How does an antibody hold a surface where leucines lie among arginines and acidic side chains? Covering the greasy groups is favorable, but a charge taken out of water needs a new partner. That was the problem posed by a largely helical site on an N-acetyltransferase domain-containing protein from Deinococcus.

The target sequence was: MYVGFLASTQGGEVVAGAGLLVLEWGPSRGDPQPYRARVVNIWTHPDWRRQGLAREGVLACLDAARQRGVTRLSLGTTAAAQGLYASLGFRGSATEMTLVL

The starting antibody Fv was: VH: DVQLQESGPSLVKPSQTLSLTCSVTGDSIADYAWSWIRKFPGNRLEYMGYVKDERNIYYNPSLKSRISITRDTSKNQYYLDLNSVTTEDTATYYCANRVLSYWGQGTLVTVSA VL: DIVLTQSPATLSVTPGNSVSLSCRASQSIGVFLHWYQQKSHESPRLLIKYASIRESGIPSRFRGRGRGTRFRLSINSVETEDFGMYFCQQAVRRPPTFGGGTKLEIK

Folding the sequences together gives this model.
Amino acid sequence: MYVGFLASTQGGEVVAGAGLLVLEWGPSRGDPQPYRARVVNIWTHPDWRRQGLAREGVLACLDAARQRGVTRLSLGTTAAAQGLYASLGFRGSATEMTLVL
Amino acid sequence: DVQLQESGPSLVKPSQTLSLTCSVTGDSIADYAWSWIRKFPGNRLEYMGYVKDERNIYYNPSLKSRISITRDTSKNQYYLDLNSVTTEDTATYYCANRVLSYWGQGTLVTVSA
Amino acid sequence: DIVLTQSPATLSVTPGNSVSLSCRASQSIGVFLHWYQQKSHESPRLLIKYASIRESGIPSRFRGRGRGTRFRLSINSVETEDFGMYFCQQAVRRPPTFGGGTKLEIK
């Protein structure tokens, strides 16, 4: 399931976005509920950066995840965005691995 | 336009079980977590717990094994049971969603002999 | 549990004046603080989430700020409909906890 959030100017131009992907993950040790969520598609138009739009988008995603009883939330980050996510309580992990098929 | 409404008795005797129902309209309860909160005389609010499903339930440790929160998706209702009540459980009880953005009107429950 | 201390306990104001309400947390809660209004005979109403984000439909005269352990709710040009109780609530650690409230009353 995907939930999207957009920010627009008064003239209707979309200048920022955020998405939440809710996945059936299966229960894990210490977390018996089967759902995980991932913040995806965080972007802000260059001319609108540093006005808090990315932060608001992530918080909207967090709110939507909490509403659904999701207790674990993840994202991928760029080096430039790590400070933002850390300020919201995300912690990095060295254990995530990927494979391109 | 989600709406929540509490129902149940307004008077309960000490040592009995306080049982309340929250009826939800405007959306299905199945996909979301739902909370109980109470407000004591003197304006102290206490978060009691939430239910999502059998794998995702939280109870405030202050209520220990006295509390049970359950749901019935076919009736679009969820329930509070609080066992072994005392006069200290006299409060207004609210149902609300998990993020506390939608609240019921509240129901005053008095525990008195 | 995280204790939230609200001050003042009561705040008397003439409509049209501005006020500021304080909430202090016993440990850092980041930005995970929410503000609620409760008028007599009504249920709580979410005003501000995540310290500074107004809930949909909340007038712009309500503004929240703060992070860490110190938070404030400001009401610019108080209107007669604003009188009632105000509560802060932390959402970072279980159980969620509430402050003791500030009563906003007419002078």
């Amino acid at each position: 399931m995907y939930v999207g959030f957009l920010a627009s100017t008064q003239g209707g131009e979309v200048v920022a976005g955020a998405g939440l992907l809710v996945l059936e993950w299966g229960p894990s040790r210490g977390d018996p509920q089967p759902y995980r969520a991932r913040v995806v598609n965080i972007w802000t138009h260059p001319d609108w950066r540093r006005q808090g739009l990315a932060r608001e988008g992530v918080l909207a995603c967090l709110d939507a995840a909490r509403q659904r009883g999701v207790t674990r939330l993840s994202l991928g980050t760029t080096a430039a965005a790590q400070g933002l996510y850390a300020s919201l309580g995300f912690r990095g992990s060295a254990t995530e691995m990927t494979l391109v098929l | 336009d989600v709406q929540l409404q509490e129902s149940g008795p307004s008077l309960v005797k000490p040592s009995q079980t306080l049982s309340l129902t929250c009826s939800v309209t405007g959306d299905s309860i199945a996909d979301y977590a739902w909370s109980w909160i109470r407000k004591f005389p003197g304006n102290r609010l206490e978060y009691m717990g939430y239910v999502k499903d059998e794998r995702n339930i939280y109870y405030n440790p202050s209520l220990k094994s006295r509390i049970s929160i359950t749901r019935d998706t076919s009736k679009n209702q969820y329930y509070l049971d609080l066992n072994s009540v005392t006069t200290e459980d006299t409060a207004t009880y609210y149902c609300a969603n998990r993020v506390l953005s939608y609240w019921g009107q509240g129901t005053l429950v008095t525990v008195s002999a | 549990d995280i204790v939230l201390t609200q001050s003042p306990a009561t705040l008397s104001v003439t409509p049209g004046n501005s006020v500021s309400l304080s909430c202090r947390a016993s440990q850092s809660i980041g930005v995970f603080l929410h503000w609620y209004q409760q008028k007599s005979h009504e249920s709580p109403r979410l005003l501000i989430k995540y310290a500074s984000i107004r809930e949909s439909g909340i007038p712009s005269r309500f503004r929240g700020r703060g992070r860490g352990t110190r938070f404030r709710l400001s009401i610019n040009s108080v209107e007669t409909e604003d009188f009632g109780m105000y509560f802060c609530q932390q959402a970072v650690r279980r159980p969620p906890t509430f402050g003791g409230g500030t009563k906003l009353e007419i002078k």

Every structure and binding effect here was computed, not measured. Numbering runs sequentially along each chain, and antibody residues are always marked heavy or light.

At the start, the heavy chain covered target Arg66 through Gly69 and the loop around Gln33, while the light chain met target Leu59, Leu62, Asp63, Arg66 and Leu88. Each candidate was made from, and compared with, the best design so far, called the reference.

## Candidate 1

The first mutation was heavy N56H. The asparagine had rested against target Gln33 and hydrogen-bonded to the backbone of Gly69. Predicted binding was reduced, and the reference stayed. The model could not place this candidate reliably, but a rigid, larger ring may have been unable to reproduce the amide's bond.

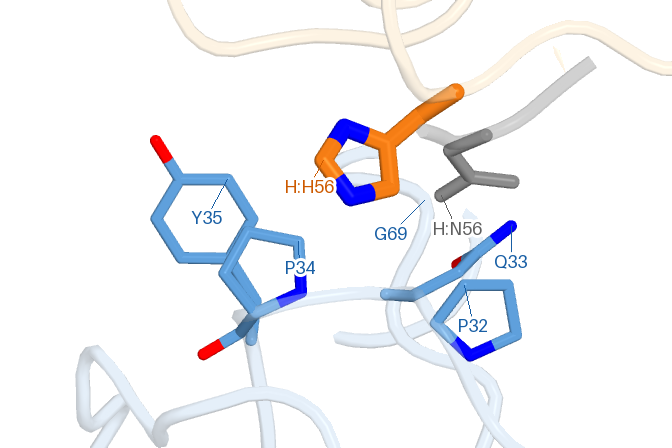
Heavy N56H near target Gln33 and Gly69, with the old side chain gray, the new one orange and target residues blue. Each close-up shows one of several predicted models, with close polar atoms joined by dashes; only those that persist from model to model count as bonds in the text.

## Candidate 2

Heavy V99T put a hydroxyl in place of a methyl on a side chain lying against target Arg66 and Gln67. The candidate was predicted to bind worse and was dropped. No dependable structure emerged, so the cost in this background went unexplained.

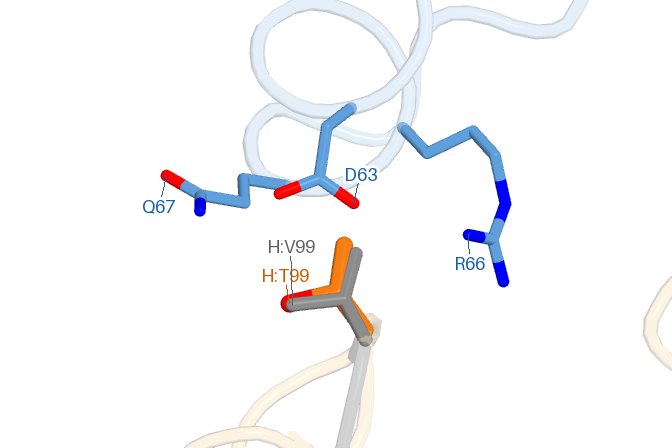
Heavy V99T, overlaid on the earlier pose, beside target Asp63, Arg66 and Gln67.

## Candidate 3

Light A91S added a hydroxyl to an alanine that only grazed target Arg66. Predicted affinity was higher, and this became the reference. The serine's contact with that arginine was just as faint, so the contacts did not explain the gain.

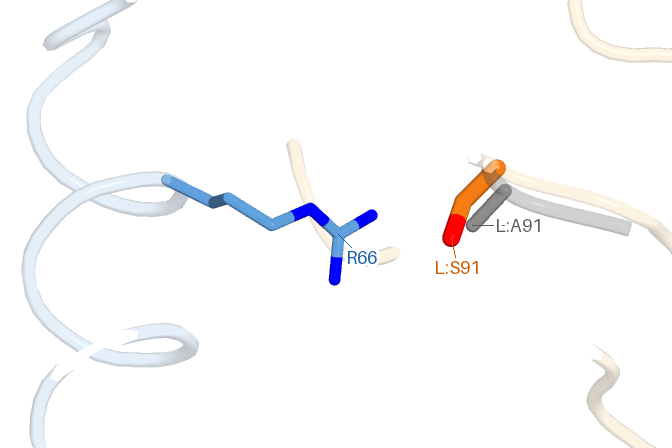
Light A91S beside target Arg66.

## Candidate 4

Heavy Y32T, heavy N56S and light Y50K came together. Heavy Tyr32 had leaned on target Gln67 and Arg68, and heavy Asn56 had met target Gln33 and Gly69. Light Tyr50 had covered target Leu59, Leu62 and Asp63, hydrogen-bonding to Asp63 and Arg66.

By the model, the candidate was far less likely to bind, and it was discarded. Its pose was uncertain. Losing two aromatic rings plausibly removed much packing, though no single mutation could be blamed.

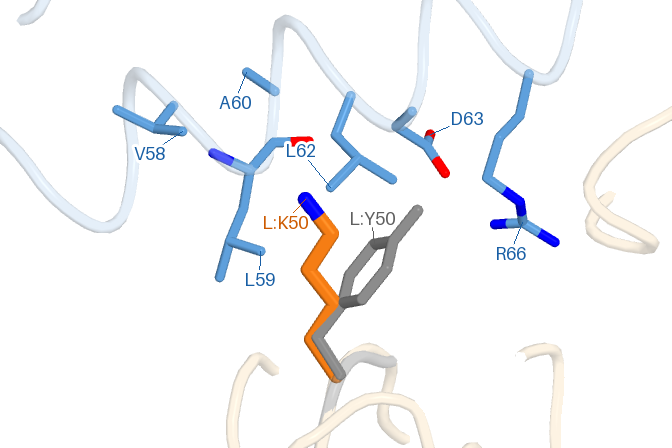
Light Y50K, overlaid on the earlier pose, among target Leu59, Leu62, Asp63 and Arg66.

## Candidate 5

Next came heavy V99I, light F32P and the reversion light S91A. The valine had contacted target Arg66 and Gln67, the phenylalanine had lain on target Leu62, and the serine had brushed target Arg66. Predicted affinity was lower, so the reference held.

Heavy Ile99 kept the valine's partners, and heavy Arg55 gained contact with target Pro34, but light Pro32 and light Ala91 made no lasting contact. The missing ring and the undoing of the earlier gain may both have mattered.

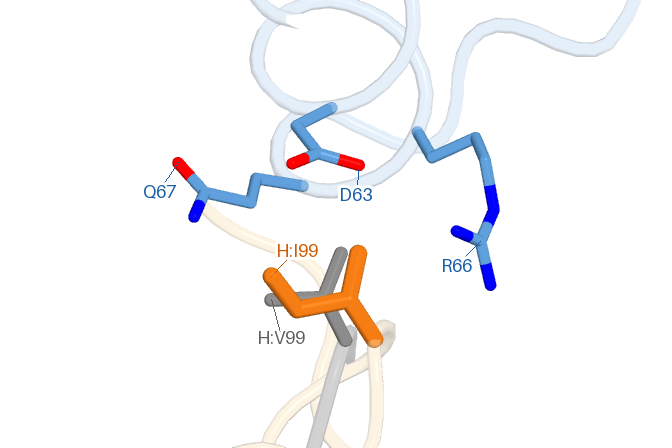
Heavy V99I beside target Asp63, Arg66 and Gln67.

## Candidate 6

This candidate combined heavy Y32L, heavy A33P and light Y50W. Heavy Tyr32 had flanked target Gln67 and Arg68, heavy Ala33 had shared a backbone-to-backbone hydrogen bond with target Gln67, and light Tyr50 had bonded to target Asp63 and Arg66 beside the leucines.

Predicted binding was greatly reduced, and nothing was kept. With no trustworthy pose, chemistry offered only suspects: proline has no backbone NH to donate, and tryptophan is bulkier than tyrosine and lacks its hydroxyl.

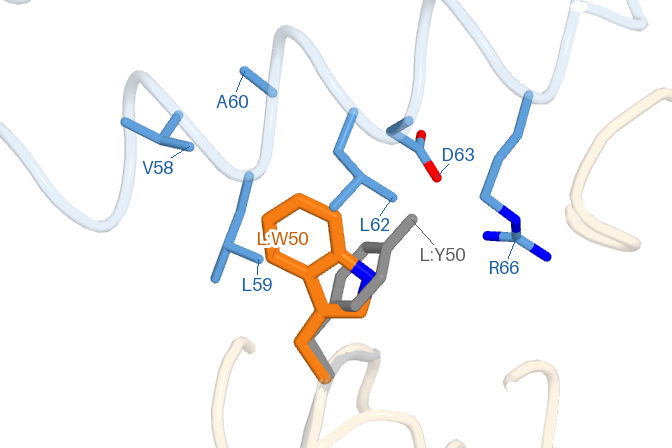
Light Y50W, overlaid on the earlier pose, among target Leu59, Leu62, Asp63 and Arg66.

## Candidate 7

Heavy K52I replaced a lysine that lay along target Arg68. The candidate was predicted to bind far worse and was set aside. Although the model settled on no clear pose, this mutation stood alone, suggesting that the position needed length, flexibility or a charged tip that isoleucine could not supply.

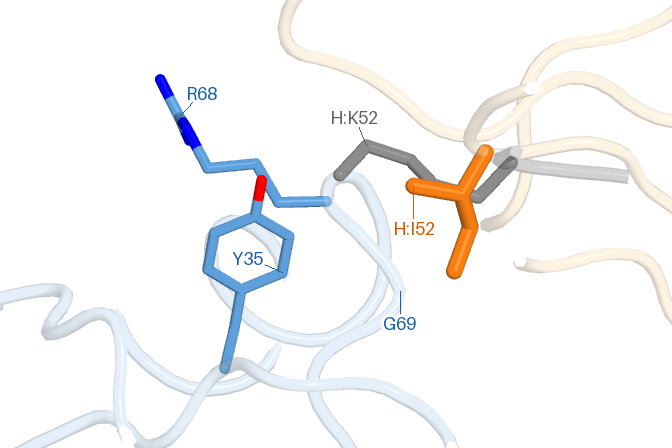
Heavy K52I near target Tyr35, Arg68 and Gly69.

## Candidate 8

Heavy D31R was paired with heavy R98Y. The aspartate had skimmed target Arg68, while the arginine had pressed against target Gln67 and the like-charged Arg66. Predicted affinity was much lower, and both were dropped.

The new contacts could not be read with confidence. The pair may have removed one repulsion only to create another near target Arg68, or the tyrosine may have fitted poorly.

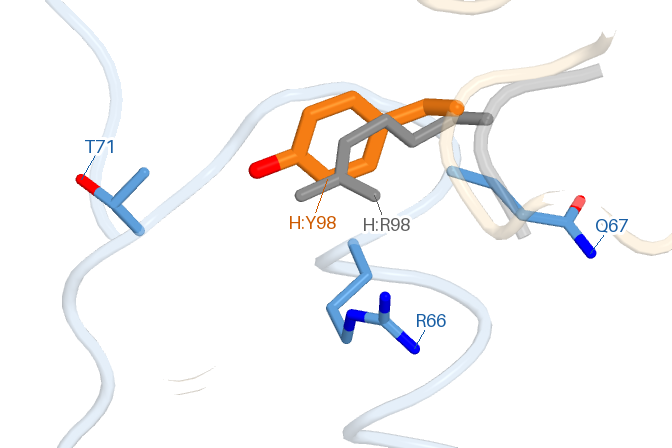
Heavy R98Y near target Arg66, Gln67 and Thr71.

## Candidate 9

Heavy Y32N and light F32L replaced two rings, the first against target Gln67 and Arg68, the second against target Leu62. The model made this candidate much less likely to bind, leaving the reference in place. Its placement was unresolved, but the smaller side chains probably covered less of the target.

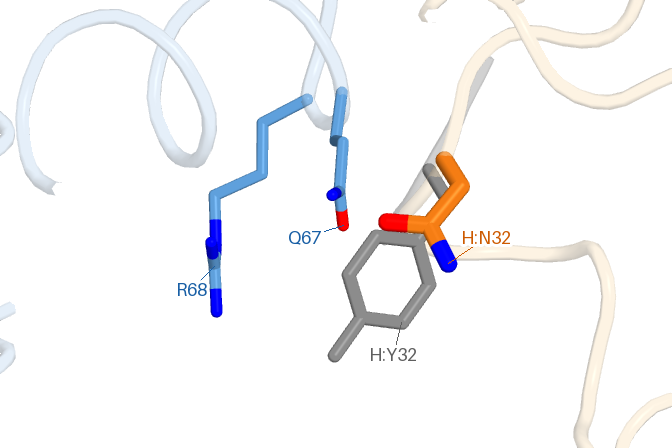
Heavy Y32N beside target Gln67 and Arg68.

## Candidate 10

Heavy D31W and heavy R55T altered the rim. The aspartate had only brushed target Arg68, and the arginine had skirted target Pro27 and Pro32 through Pro34. Predicted binding was sharply reduced, and neither was retained. No reliable pose was found, and such faint original contacts did not account for so large a loss.

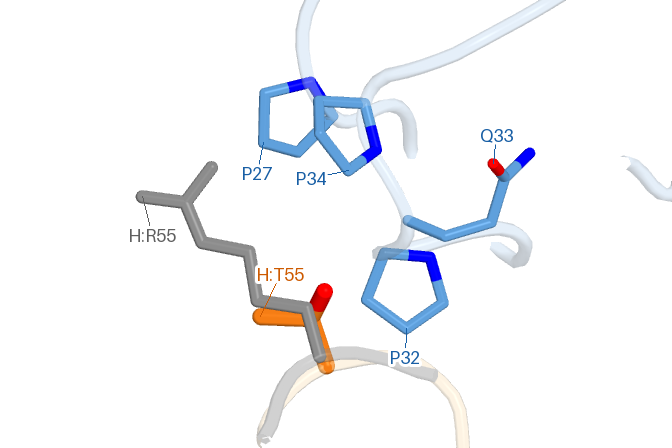
Heavy R55T near target Pro27, Pro32, Gln33 and Pro34.

## Candidate 11

Light F32Y added a hydroxyl to the ring on target Leu62, and light S52D changed a serine that scarcely reached target Arg55. The pair was predicted to bind better and entered the reference.

Light Tyr32 now covered target Leu62 and Leu88 and hydrogen-bonded to the Leu88 backbone, while light Asp52 formed a salt bridge with target Arg55. Elsewhere, heavy Arg55 gained a backbone bond with target Gln33 and contact with Pro34, and light Ile53 eased off target Leu59. Each mutation gave a polar target group a partner, so either or both could have helped.

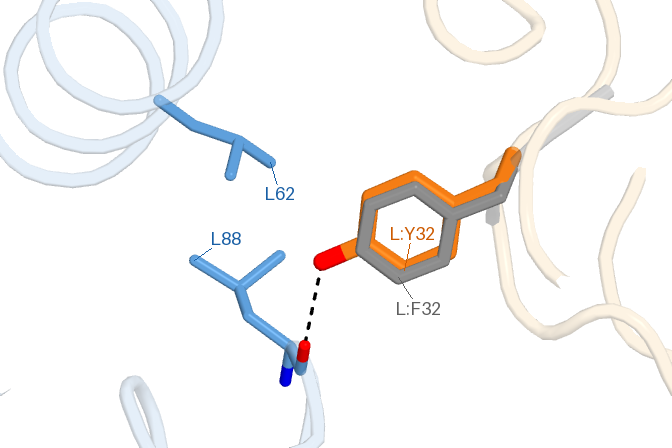
Light F32Y beside target Leu62 and Leu88.

## Candidate 12

Heavy V99T returned, with light G30L and light I53L. The valine had sat against target Arg66 and Gln67, the glycine had no stable contact, and the isoleucine had grazed target Arg55, Glu56 and Leu59. Predicted binding was improved, and all three were carried forward.

Heavy Thr99 kept the valine's contacts, light Leu30 just reached target Ser87 through Gly89, and light Leu53 settled onto target Glu56 and Leu59. Heavy Arg55 lost its packing against target Pro34. Since the threonine alone had been unfavorable, the leucines may have outweighed it, or its effect may have depended on the background.

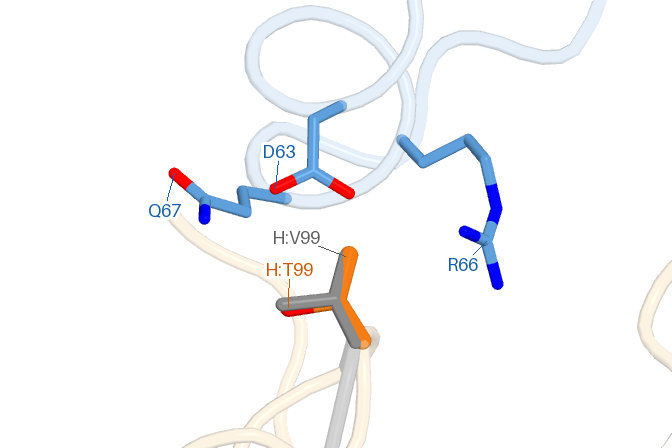
Heavy V99T near target Asp63, Arg66 and Gln67.

## Candidate 13

Heavy K52R, heavy R98N and light V92K followed. The lysine had rested on target Arg68, the arginine on target Arg66 and Gln67, and the valine had no consistent partner. By the model, this candidate was more likely to bind, and it became the reference.

Heavy Arg52 lay against target Tyr35 and hydrogen-bonded to the Arg68 backbone. Heavy Asn98 bonded to the backbone of target Arg66 and still touched Gln67, while light Lys92 found no steady partner. Heavy Tyr50, Asp53 and Arg55 gained packing against target Gly69, Tyr35 and Pro34, respectively. Relief of charge repulsion and the new backbone bonds were plausible causes, though no mutation was isolated.

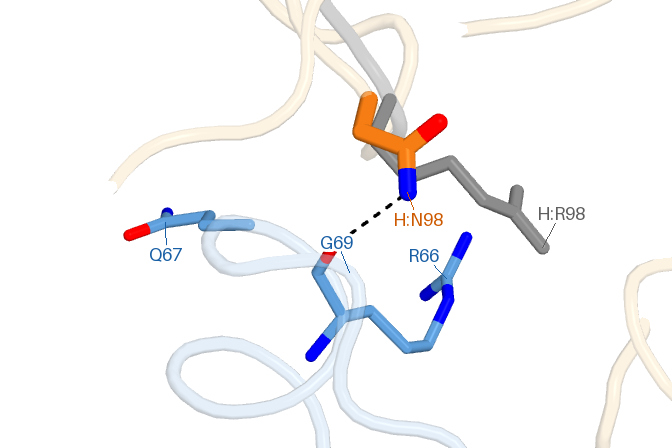
Heavy R98N near target Arg66, Gln67 and Gly69.

## Candidate 14

Heavy Y32R replaced the tyrosine that lay against target Gln67 and Arg68 and by now also hydrogen-bonded to Arg68. Predicted affinity was far lower, and the reference stood. The model gave no firm pose, but trading a ring for a positive charge beside that arginine probably cost packing and added repulsion.

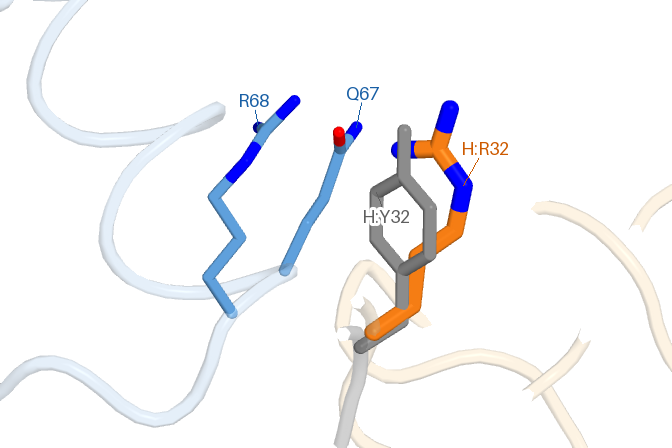
Heavy Y32R, overlaid on the earlier pose, beside target Gln67 and Arg68.

## Candidate 15

Heavy Y32G removed the same ring from target Gln67 and Arg68, and heavy D53P replaced an aspartate that touched and hydrogen-bonded to target Tyr35. The candidate was predicted to bind much worse and was rejected.

Heavy Gly32 hardly reached the target, and heavy Pro53 made no stable contact. Heavy Arg55 lost its salt bridge to target Glu24 and its contact with Pro34, and heavy Tyr50 left target Gly69. New contacts from heavy Ala33 to target Gln67, and from heavy Arg52 to target Gln33 and Gly69, apparently could not compensate.

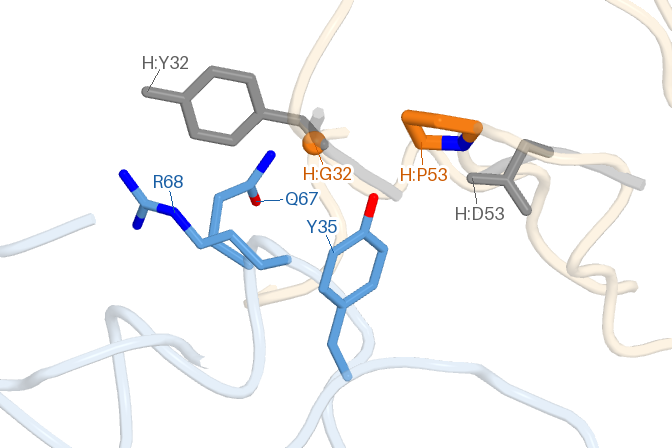
Heavy Y32G and heavy D53P near target Tyr35, Gln67 and Arg68.

## What the predictions favored

The best design was candidate 13, predicted to bind far better than the start, with a confidently modelled interface. It carried heavy K52R, R98N and V99T, and light G30L, F32Y, S52D, I53L, A91S and V92K.

Its sequence was: VH: DVQLQESGPSLVKPSQTLSLTCSVTGDSIADYAWSWIRKFPGNRLEYMGYVRDERNIYYNPSLKSRISITRDTSKNQYYLDLNSVTTEDTATYYCANNTLSYWGQGTLVTVSA VL: DIVLTQSPATLSVTPGNSVSLSCRASQSILVYLHWYQQKSHESPRLLIKYADLRESGIPSRFRGRGRGTRFRLSINSVETEDFGMYFCQQSKRRPPTFGGGTKLEIK

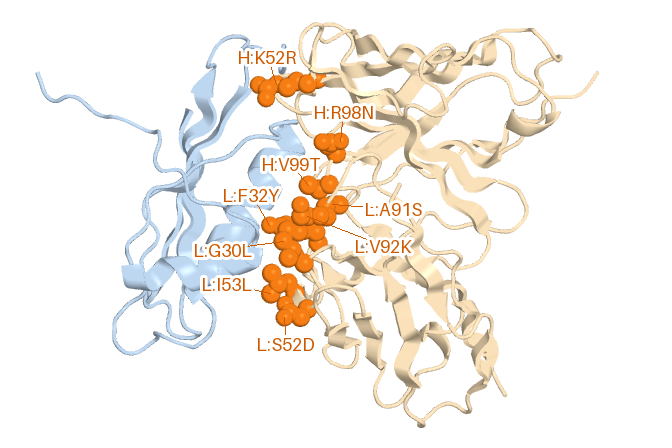
The final complex, with the target pale blue, the antibody pale orange and side chains that differ from the start as orange spheres.

On the heavy chain, the predictions favored a close hold on target Arg66 through Gly69: a tyrosine ring at heavy 32, a backbone free to bond at heavy 33, and hydrogen bonds to the target backbone from a long arginine at heavy 52 and compact asparagines at heavy 56 and 98. Heavy Asp53 and heavy Arg55 extended that hold to target Tyr35 and Glu24.

On the light chain, they favored tyrosines at 32 and 50, which covered target leucines while making hydrogen bonds, and leucine at light 53. Charges were met by their opposites, light Lys49 facing target Asp63 and light Asp52 facing target Arg55. Serine was preferred to alanine at light 91, for no evident reason.

The predictions argued most consistently against replacing heavy Tyr32, and also against isoleucine at heavy 52 and histidine at heavy 56. With less certainty, because other changes came alongside, they disfavored prolines in contacting loops, replacement of light Tyr50, and a positive charge at heavy 98 next to target Arg66.